# Antibody Fv mutants against a Providencia GCN5 family acetyltransferase

Target, a GCN5 family acetyltransferase from Providencia: MKVRLAVISEAERLWFIRNQAIRVGCHESYAQEIIKAWTPDKMPDFYRENIIEHPFFVTVDDDDIPIATGSFDTKRNTFDTIFTLPEYFKSGSGSLIVNALKQEAKRRNVKQLMLKSALNAETFYHRHGFVSIGPVNHYSVLVGKDIPCIGMVLSL

Starting Fv, with heavy (HC) and light (LC) chains each numbered sequentially: VH: QVQLKESGPGLVAPSQSLSITCTVSGFSLTGSFVHWVRQPPGKGLEWLGVILTVGNNGYNSALMSRVSISKDNSKSQVFLKMKSLQTDDTAMYYCARNTVSSGFSTSVIDYWGQGTSVTVSS VL: QAVVTQESALTTSPGETVTLTCRSSTGAVINPGLVNWVQEKPDHLFTGLIGGPNNRGPGVPARFSGSLIGDKAALTITGAQTEDEAIYFCALVSRDGWVFGGGTKLTVL

Structure prediction before any mutation:
């Protein structure tokens, strides 16, 4: 497994990874109607733009096929879209993404990073040195309402 | 109306364990963080830890081997347990909550319980 | 382990502007969004004042504001009132979680 920047032609694959990670990883922490609205099968047009707007990394398998994602919003200094395909949970593929994002932030002289963790993912981010700072809402245009999350910070 | 109330044993012998219950009303534990903080006599506040919405915890690293925080959402209760108490664990013990934030900042730790006194003595 | 340092005591008068500071032993306070301020009044009555950059708690008067001054977090009371006589704690986020300062006793004469 190795990490590289995503290419825009992979957008449908990355959308699939996102949806599988949410459907399988988040189902015990959020209501089913939220999960369904959050994971439409049709990829929205804005998703392609997000892949090229910011540093967007993928972990790939031996055949160069993406299995995990993560992006760095350089304007807000936040990590976004961190998802791992469920069959690769506990494989270290998500950790490779977080480490690549930390290195990218360090290259940019970023002193502090923020993220909004899904309720089920907080322990993963704690292992990467993030500290929980409080409950936060994440507005989802797909769901049309706020989704409860955990605000987290990392000092570099 | 938001309220938090601590209930504890009052007096504990050295080397024994402490259990304190925080009963909340006026808000849901499923959407809130609850902190435990103590104040030794004549001293400032010491953060003990926090329990999060899904039952994950953060702890003061100096105390984490002795402190455990849990909750029961259906009973609106948060529990603090400490083991191996010493006389310097004598303090007022408080539970307090965060509000929800929409940004990348802390919320206010707005409502605090009245506190419960714990004395560790032979 | 981080140590958070506050003035032990300050005295002001009604109508004056007073500023309390909060310093971390591990370095500059660079994000006011990671600061909390709490007021303690007699009989252990704790109330949250400020969270995040400048979000006031319920019923907290507009005269209370949070900011950074140099390398420190600051709580400013613009036009102090006699009822503002209290002990004020700051809390900062460190890698070891939340760290409270020792508290500042504010006297309003």
């Amino acid at each position: 497994m190795k990490v590289r920047l995503a290419v825009i032609s992979e957008a449908e694959r990355l959308w699939f990874i996102r949806n599988q990670a949410i459907r399988v990883g988040c189902h015990e922490s959020y209501a089913q109607e939220i999960i369904k609205a959050w994971t439409p099968d049709k990829m929205p047009d804005f998703y392609r733009e997000n892949i090229i707007e910011h540093p967007f990394f993928v972990t790939v398998d031996d055949d160069d096929i993406p299995i995990a994602t993560g992006s760095f919003d350089t304007k807000r200094n936040t990590f976004d879209t961190i998802f791992t395909l469920p069959e690769y949970f506990k494989s270290g593929s998500g950790s490779l993404i977080v480490n690549a994002l930390k290195q990218e932030a360090k290259r940019r002289n970023v002193k502090q990073l923020m993220l909004k963790s899904a309720l089920n993912a907080e322990t993963f981010y704690h292992r990467h040195g993030f500290v929980s700072i409080g409950p936060v809402n994440h507005y989802s245009v797909l769901v049309g309402k706020d989704i409860p999350c955990i605000g987290m910070v990392l000092s570099l | 109306q938001v309220q938090l109330k601590e209930s504890g044993p009052g007096l504990v012998a050295p080397s024994q364990s402490l259990s304190i219950t925080c009963t909340v009303s006026g808000f849901s534990l499923t959407g809130s963080f609850v902190h435990w903080v103590r104040q030794p006599p004549g001293k400032g506040l010491e953060w003990l830890g926090v329990i999060l919405t899904v039952g994950n915890n953060g702890y003061n690293s100096a105390l984490m081997s002795r402190v455990s925080i849990s909750k029961d959402n259906s009973k609106s209760q948060v529990f603090l347990k400490m083991k191996s108490l010493q006389t310097d664990d004598t303090a007022m013990y408080y539970c307090a909550r965060n509000t929800v934030s929409s940004g990348f900042s802390t919320s206010v730790i707005d409502y605090w319980g009245q506190g419960t006194s714990v004395t560790v003595s032979s | 382990q981080a140590v958070v340092t506050q003035e032990s005591a300050l005295t002001t008068s009604p109508g004056e502007t007073v500023t309390l500071t909060c310093r971390s032993s591990t370095g500059a306070v660079i994000n006011p969004g990671l600061v909390n301020w709490v007021q303690e009044k007699p009989d252990h009555l704790f109330t949250g004042l400020i969270g995040g950059p400048n979000n006031r708690g319920p019923g907290v008067p507009a005269r209370f504001s949070g900011s950074l001054i140099g390398d420190k977090a600051a709580l400013t009371i613009t036009g102090a009132q006699t009822e503002d006589e209290a002990i004020y704690f700051c809390a900062l986020v460190s890698r070891d979680g939340w760290v409270f300062g020792g508290g500042t006793k504010l006297t309003v004469l």

All structures and binding effects here were predicted computationally, and none was measured.

## HC F33Y + HC N56I + LC G97V

Swapped into the starting design, these mutations were predicted to impair binding. HC F33, in CDR-H1, had packed against target G134, P135 and I150. HC N56, in CDR-H2, had hydrogen-bonded to target E122 and T123, while LC G97, in CDR-L3, only grazed target V131.

The mutant could not be placed reliably on the target. Isoleucine cannot make asparagine's side-chain hydrogen bonds, which may have contributed, but no mutation was tested alone. The starting design remained the running best.

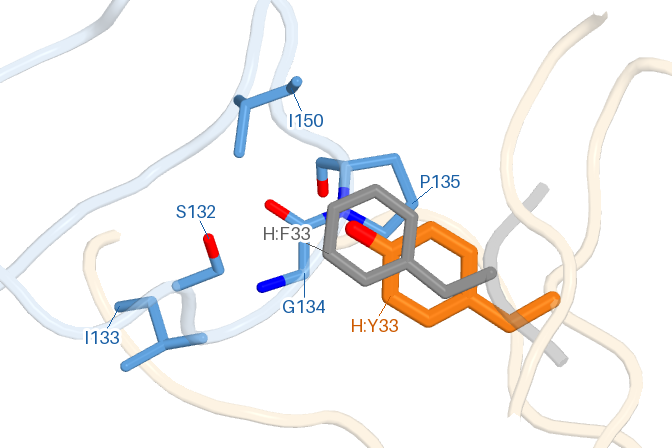
HC F33Y beside target S132, I133, G134, P135 and I150, with the old side chain gray, the new one orange and target residues blue. Each close-up shows one of several predicted models, with close polar atoms joined by dashes; the text follows the consensus of the predictions, so the two can differ.

## HC S107W

HC S107W made the Fv a worse binder in the prediction. The serine, in CDR-H3, had no consistent target contact, and the tryptophan mutant had no dependable bound structure. Lost side-chain contacts therefore could not explain the result, though the bulky ring may have disturbed the loop. The mutation was dropped.

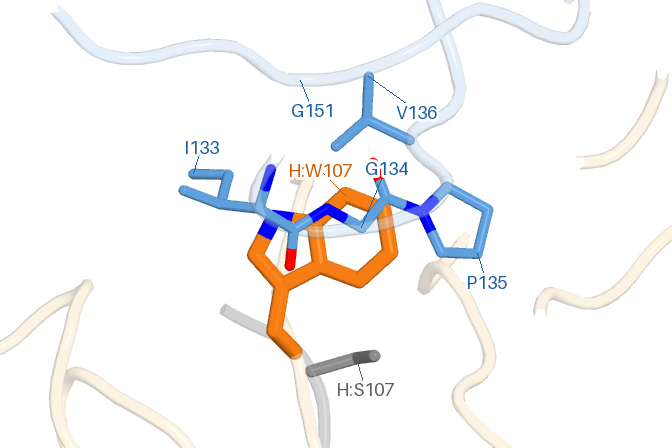
HC S107W overlaid on the earlier design's pose, with target I133, G134, P135, V136 and G151.

## HC F33W + HC L52Q + LC I30Y

This mutant behaved as a greatly improved binder in the model. HC W33 kept the phenylalanine's packing on target G134, P135 and I150 and also reached I133. In CDR-H2, HC L52 had rested against target E122 and S132, whereas Q52 hydrogen-bonded to E122. In CDR-L1, LC I30 had packed on target Q112, and Y30 lay against K111.

A broader ring plausibly suited the exposed glycine and proline, and an amide is a better partner than leucine for a glutamate. The individual contributions were not separated. All three mutations were carried into the new running best.

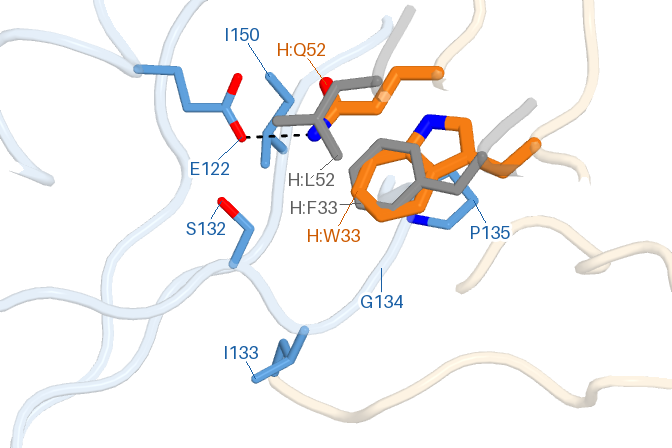
HC F33W + HC L52Q with target E122, S132, I133, G134, P135 and I150.

## HC W33L + HC T99V + HC F104I

Introduced into the running best, these mutations sharply impaired predicted binding. HC W33 had covered target I133, G134, P135 and I150. In CDR-H3, HC T99 had only brushed target P135, while HC F104 had packed on target T78, M114, L115 and K116.

No reliable complex emerged. Replacing both aromatic rings with smaller, branched side chains may have removed too much packing surface, although the cause could not be assigned to one position. The running best was kept.

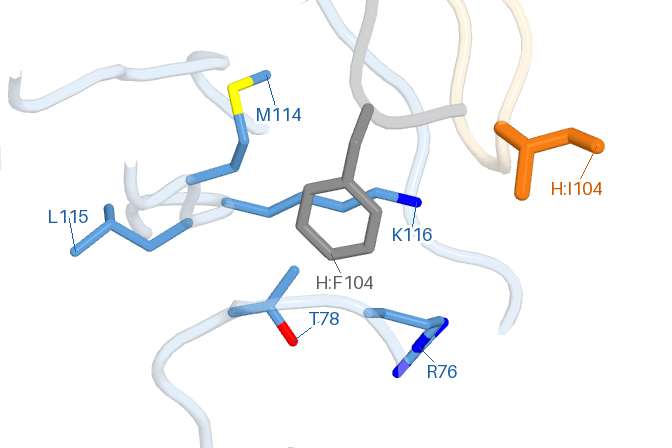
HC F104I overlaid on the earlier design's pose, with target R76, T78, M114, L115 and K116.

## HC G103V

With HC G103V, the Fv was expected to bind less well. This CDR-H3 glycine had lightly touched target K116 and V136, and the valine retained only a glancing contact with V136. Valine restricts the backbone more than glycine does, so it may have cost the loop a useful conformation without adding packing. Glycine was retained.

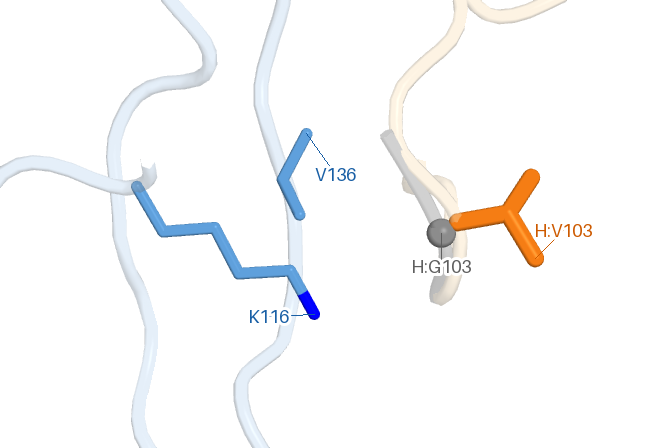
HC G103V with target K116 and V136.

## HC N98D + HC F104Y

This mutant was modelled as a severely compromised binder. HC N98, in CDR-H3, had packed on target P135, and HC F104 on target T78, M114, L115 and K116. The new contacts were unknown because the binding arrangement was uncertain.

Aspartate is about the size of asparagine, but its charge could be costly to bury against a proline. This pair alone could not distinguish that effect from the tyrosine's added hydroxyl. The running best was unchanged.

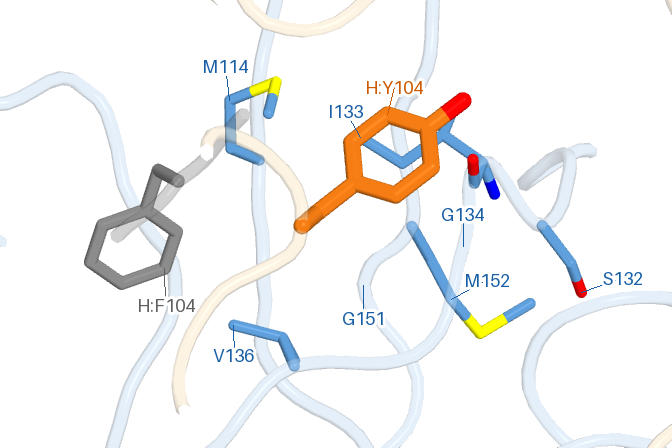
HC F104Y overlaid on the earlier design's pose, with target M114, S132, I133, G134, V136, G151 and M152.

## HC F104Y + LC V93I

Placed in the running best, this pair boosted predicted binding. HC Y104 preserved the packing on target T78, M114, L115 and K116, reached R76 and hydrogen-bonded to D80, which phenylalanine's side chain cannot do. In CDR-L3, LC I93 kept the valine's contacts with target V131 and I133 and extended to V153, a reasonable fit for a slightly longer side chain on a nonpolar patch.

Either mutation could have supplied the gain, and both joined the running best. Since tyrosine was accommodated here, HC N98D became the likelier cause of the previous mutant's loss.

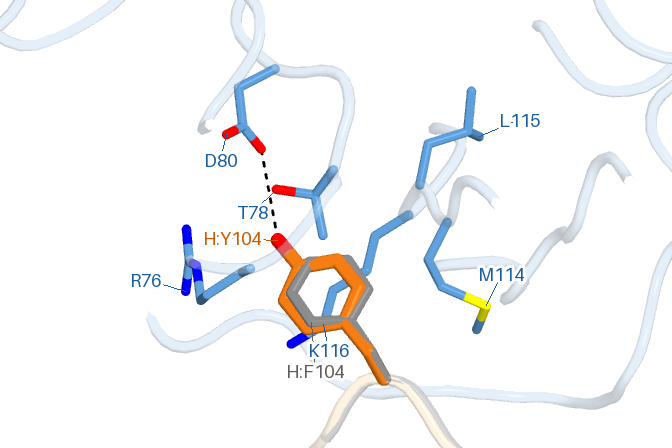
HC F104Y with target R76, T78, D80, M114, L115 and K116.

## HC W33L + LC I93K

These mutations made the Fv bind far worse in the prediction, and its position on the target was unresolved. HC W33 had packed on target G134, P135 and I150, and LC I93 on target V131, I133 and V153. Leucine offered less surface than tryptophan, while lysine brought a charge to a hydrophobic patch. Either could have been responsible, and neither was kept.

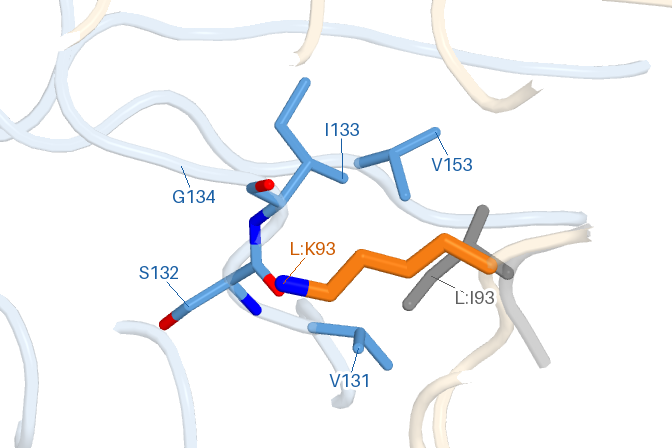
LC I93K overlaid on the earlier design's pose, with target V131, S132, I133, G134 and V153.

## HC W33M + LC I93M

The double methionine mutant was computed to be a much poorer binder. No trustworthy complex was obtained to show what became of the HC W33 packing around target P135 or the LC I93 packing on target V131, I133 and V153. Both positions stayed nonpolar, which suggested that shape or rigidity mattered at one or both. The running best stood.

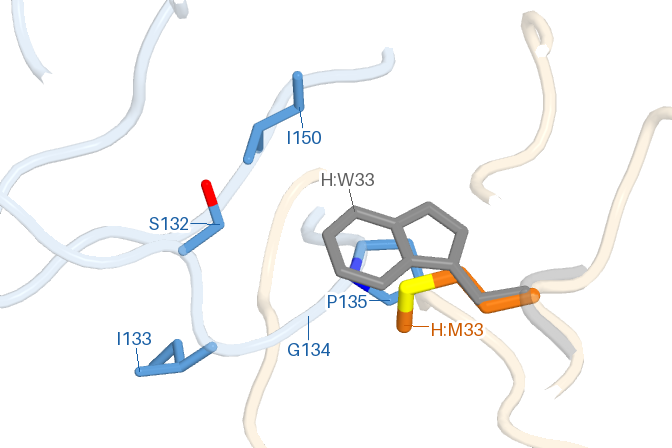
HC W33M overlaid on the earlier design's pose, with target S132, I133, G134, P135 and I150.

## HC V100Y

Swapped into the running best, HC V100Y strengthened predicted binding. The valine, in CDR-H3, had packed on target P135, V136 and N137. Tyrosine kept these contacts and reached P148 on a neighboring strand. Aromatic rings pack well against prolines, which probably helped.

Elsewhere, HC Q52 gained packing on target I150, and HC S102 lost a backbone hydrogen bond to target K116. The mutant became the running best.

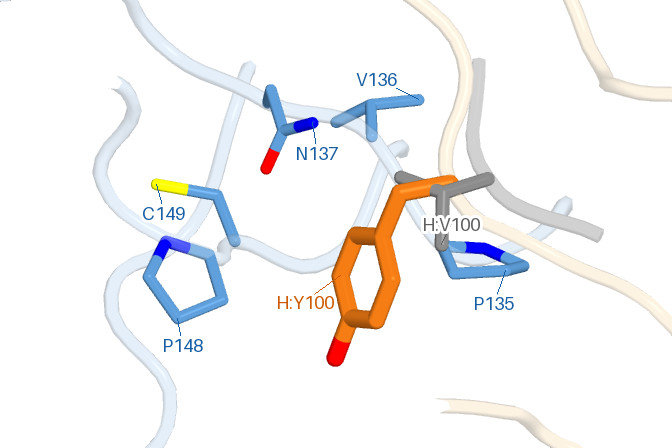
HC V100Y with target P135, V136, N137, P148 and C149.

## HC Q52I + HC V54M

With these CDR-H2 mutations, the Fv was predicted to bind much more weakly. HC I52 still packed on target I150 but lost the glutamine's hydrogen bond to E122. HC M54 contacted target L119, as the valine had. The unchanged HC N56 also lost its hydrogen bond to target E122.

Depriving this helix glutamate of its polar partners was the most plausible explanation, though a cost from methionine could not be excluded. Both mutations were discarded.

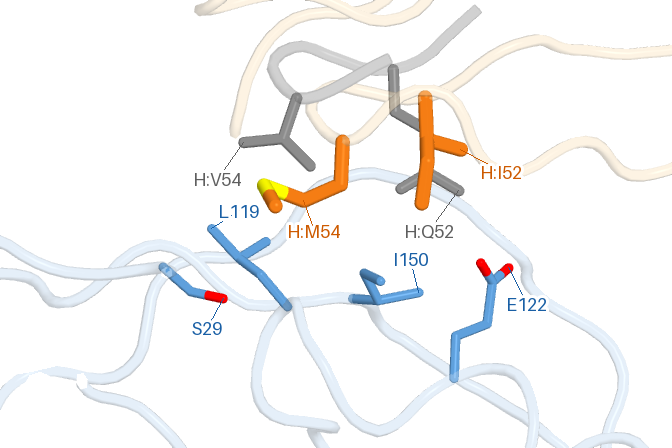
HC Q52I + HC V54M with target S29, L119, E122 and I150.

## HC T99Y

Mutant HC T99Y behaved as a weaker binder in the model. Like threonine, tyrosine only skimmed target P135, so the extra bulk added no real packing. HC Y104 also lost its hydrogen bond to target D80. This hinted at a shift in CDR-H3, though it did not establish that the lost bond caused the decline. Threonine stayed.

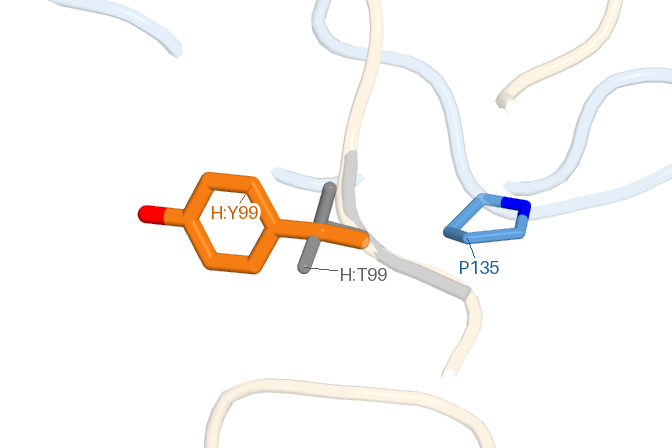
HC T99Y with target P135.

## HC Y104Q

Substituted into the running best, HC Y104Q left predicted binding about the same. Tyrosine had packed on target T78, M114, L115 and K116 and hydrogen-bonded to D80, whereas glutamine merely grazed R76. HC Q52 also lost its packing on target I150, and HC S101 its backbone hydrogen bond with target P135.

The contacts did not explain why these losses cost so little, but the ring was apparently not essential in this design. The running best kept its tyrosine.

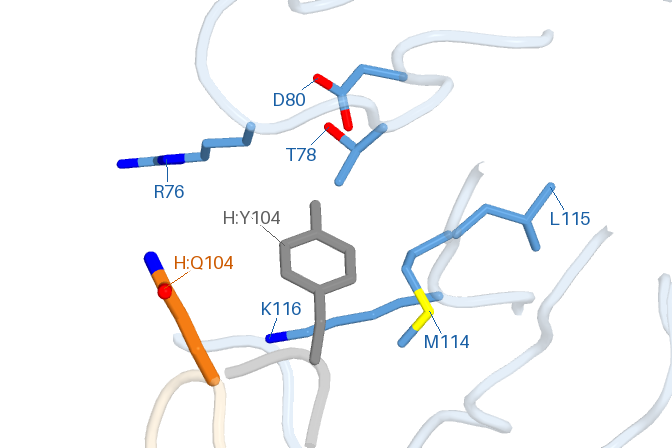
HC Y104Q with target R76, T78, D80, M114, L115 and K116.

## HC W33M + HC T99I

This pair made the Fv a far worse binder by prediction, with no well-defined complex. HC W33 had packed on target G134, P135 and I150, while HC T99 had made only marginal contact with P135. Every mutant that replaced the tryptophan with an aliphatic residue had fared this way, pointing to a role for the ring, although each carried another mutation. Neither change was adopted.

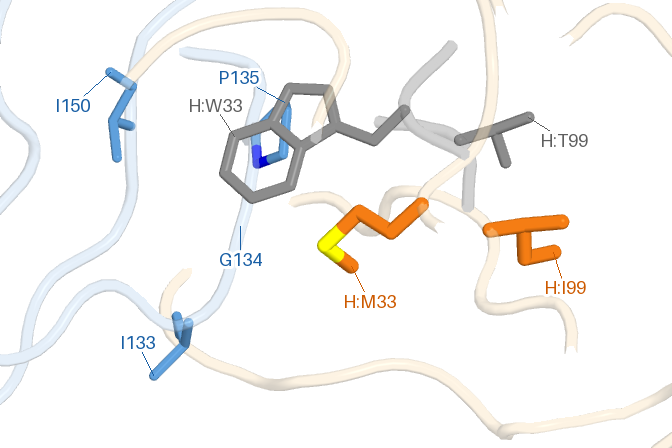
HC W33M + HC T99I with target I133, G134, P135 and I150.

## HC Y100N + HC Y104K

This mutant was predicted to be a heavily compromised binder. HC N100 still packed on target P135, V136 and N137 and added hydrogen bonds to N137 and the V136 backbone, but it no longer reached P148. HC K104 gave up the tyrosine's packing and its bond to target D80, and only brushed N137.

HC W33 gained contact with target I133, but HC V54 lost target L119, and HC S101 lost its backbone pairing with target P135 and N137. The new hydrogen bonds seemingly could not offset these losses. Since glutamine had been tolerated at HC 104, losing HC Y100 or introducing lysine's charge was a likelier cause than losing the HC Y104 ring alone. The running best was retained.

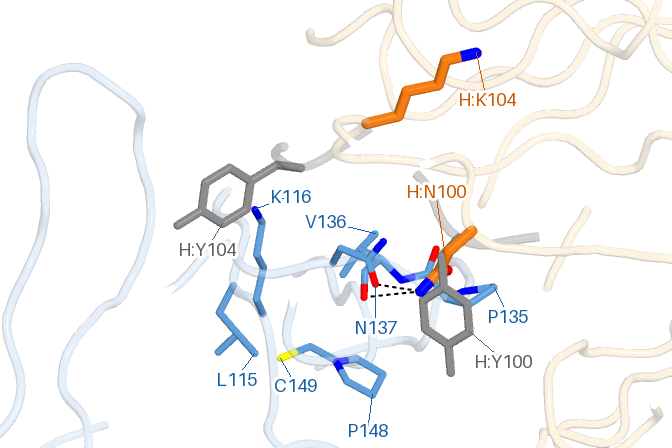
HC Y100N + HC Y104K with target L115, K116, P135, V136, N137, P148 and C149.

## Final design and target preferences

The best design overall carried HC F33W + HC L52Q + HC V100Y + HC F104Y + LC I30Y + LC V93I. It had a confidently modelled interface and was predicted to bind far better than the starting Fv.

Final sequence: VH: QVQLKESGPGLVAPSQSLSITCTVSGFSLTGSWVHWVRQPPGKGLEWLGVIQTVGNNGYNSALMSRVSISKDNSKSQVFLKMKSLQTDDTAMYYCARNTYSSGYSTSVIDYWGQGTSVTVSS VL: QAVVTQESALTTSPGETVTLTCRSSTGAVYNPGLVNWVQEKPDHLFTGLIGGPNNRGPGVPARFSGSLIGDKAALTITGAQTEDEAIYFCALISRDGWVFGGGTKLTVL

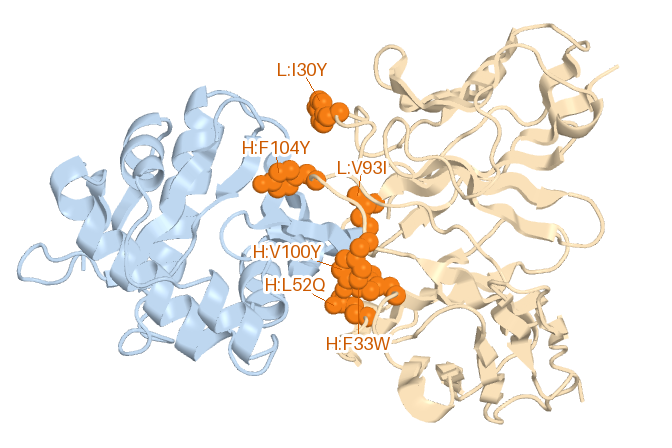
The whole final complex, with the target pale blue, the binder pale orange and side chains that differ from the start as orange spheres.

The predictions favored aromatic rings around the target strand carrying P135: tryptophan at HC 33 against G134, P135 and I150, and tyrosine at HC 100 reaching P148. Only the latter was shown to help on its own. Neutral HC N98 also packed on that strand, and HC S101 paired with its backbone.

Target E122 appeared to prefer hydrogen-bond donors, supplied by HC Q52 and HC N56, with HC V54 nearby on target L119. The patch of target V131, I133 and V153 suited nonpolar side chains such as LC I93 and LC L34, supported by LC W98, while LC Y30 covered target K111 and Q112. HC Y104 fitted near target M114 and D80, though glutamine did about as well.

The predictions disfavored added bulk at HC 99, 103 and 107, where the original residues made little side-chain contact. On the less direct evidence of combined mutations, they also argued against aliphatic residues at HC 33, removal of the hydrogen-bond donors for target E122, and charges at HC 98, HC 104 or LC 93.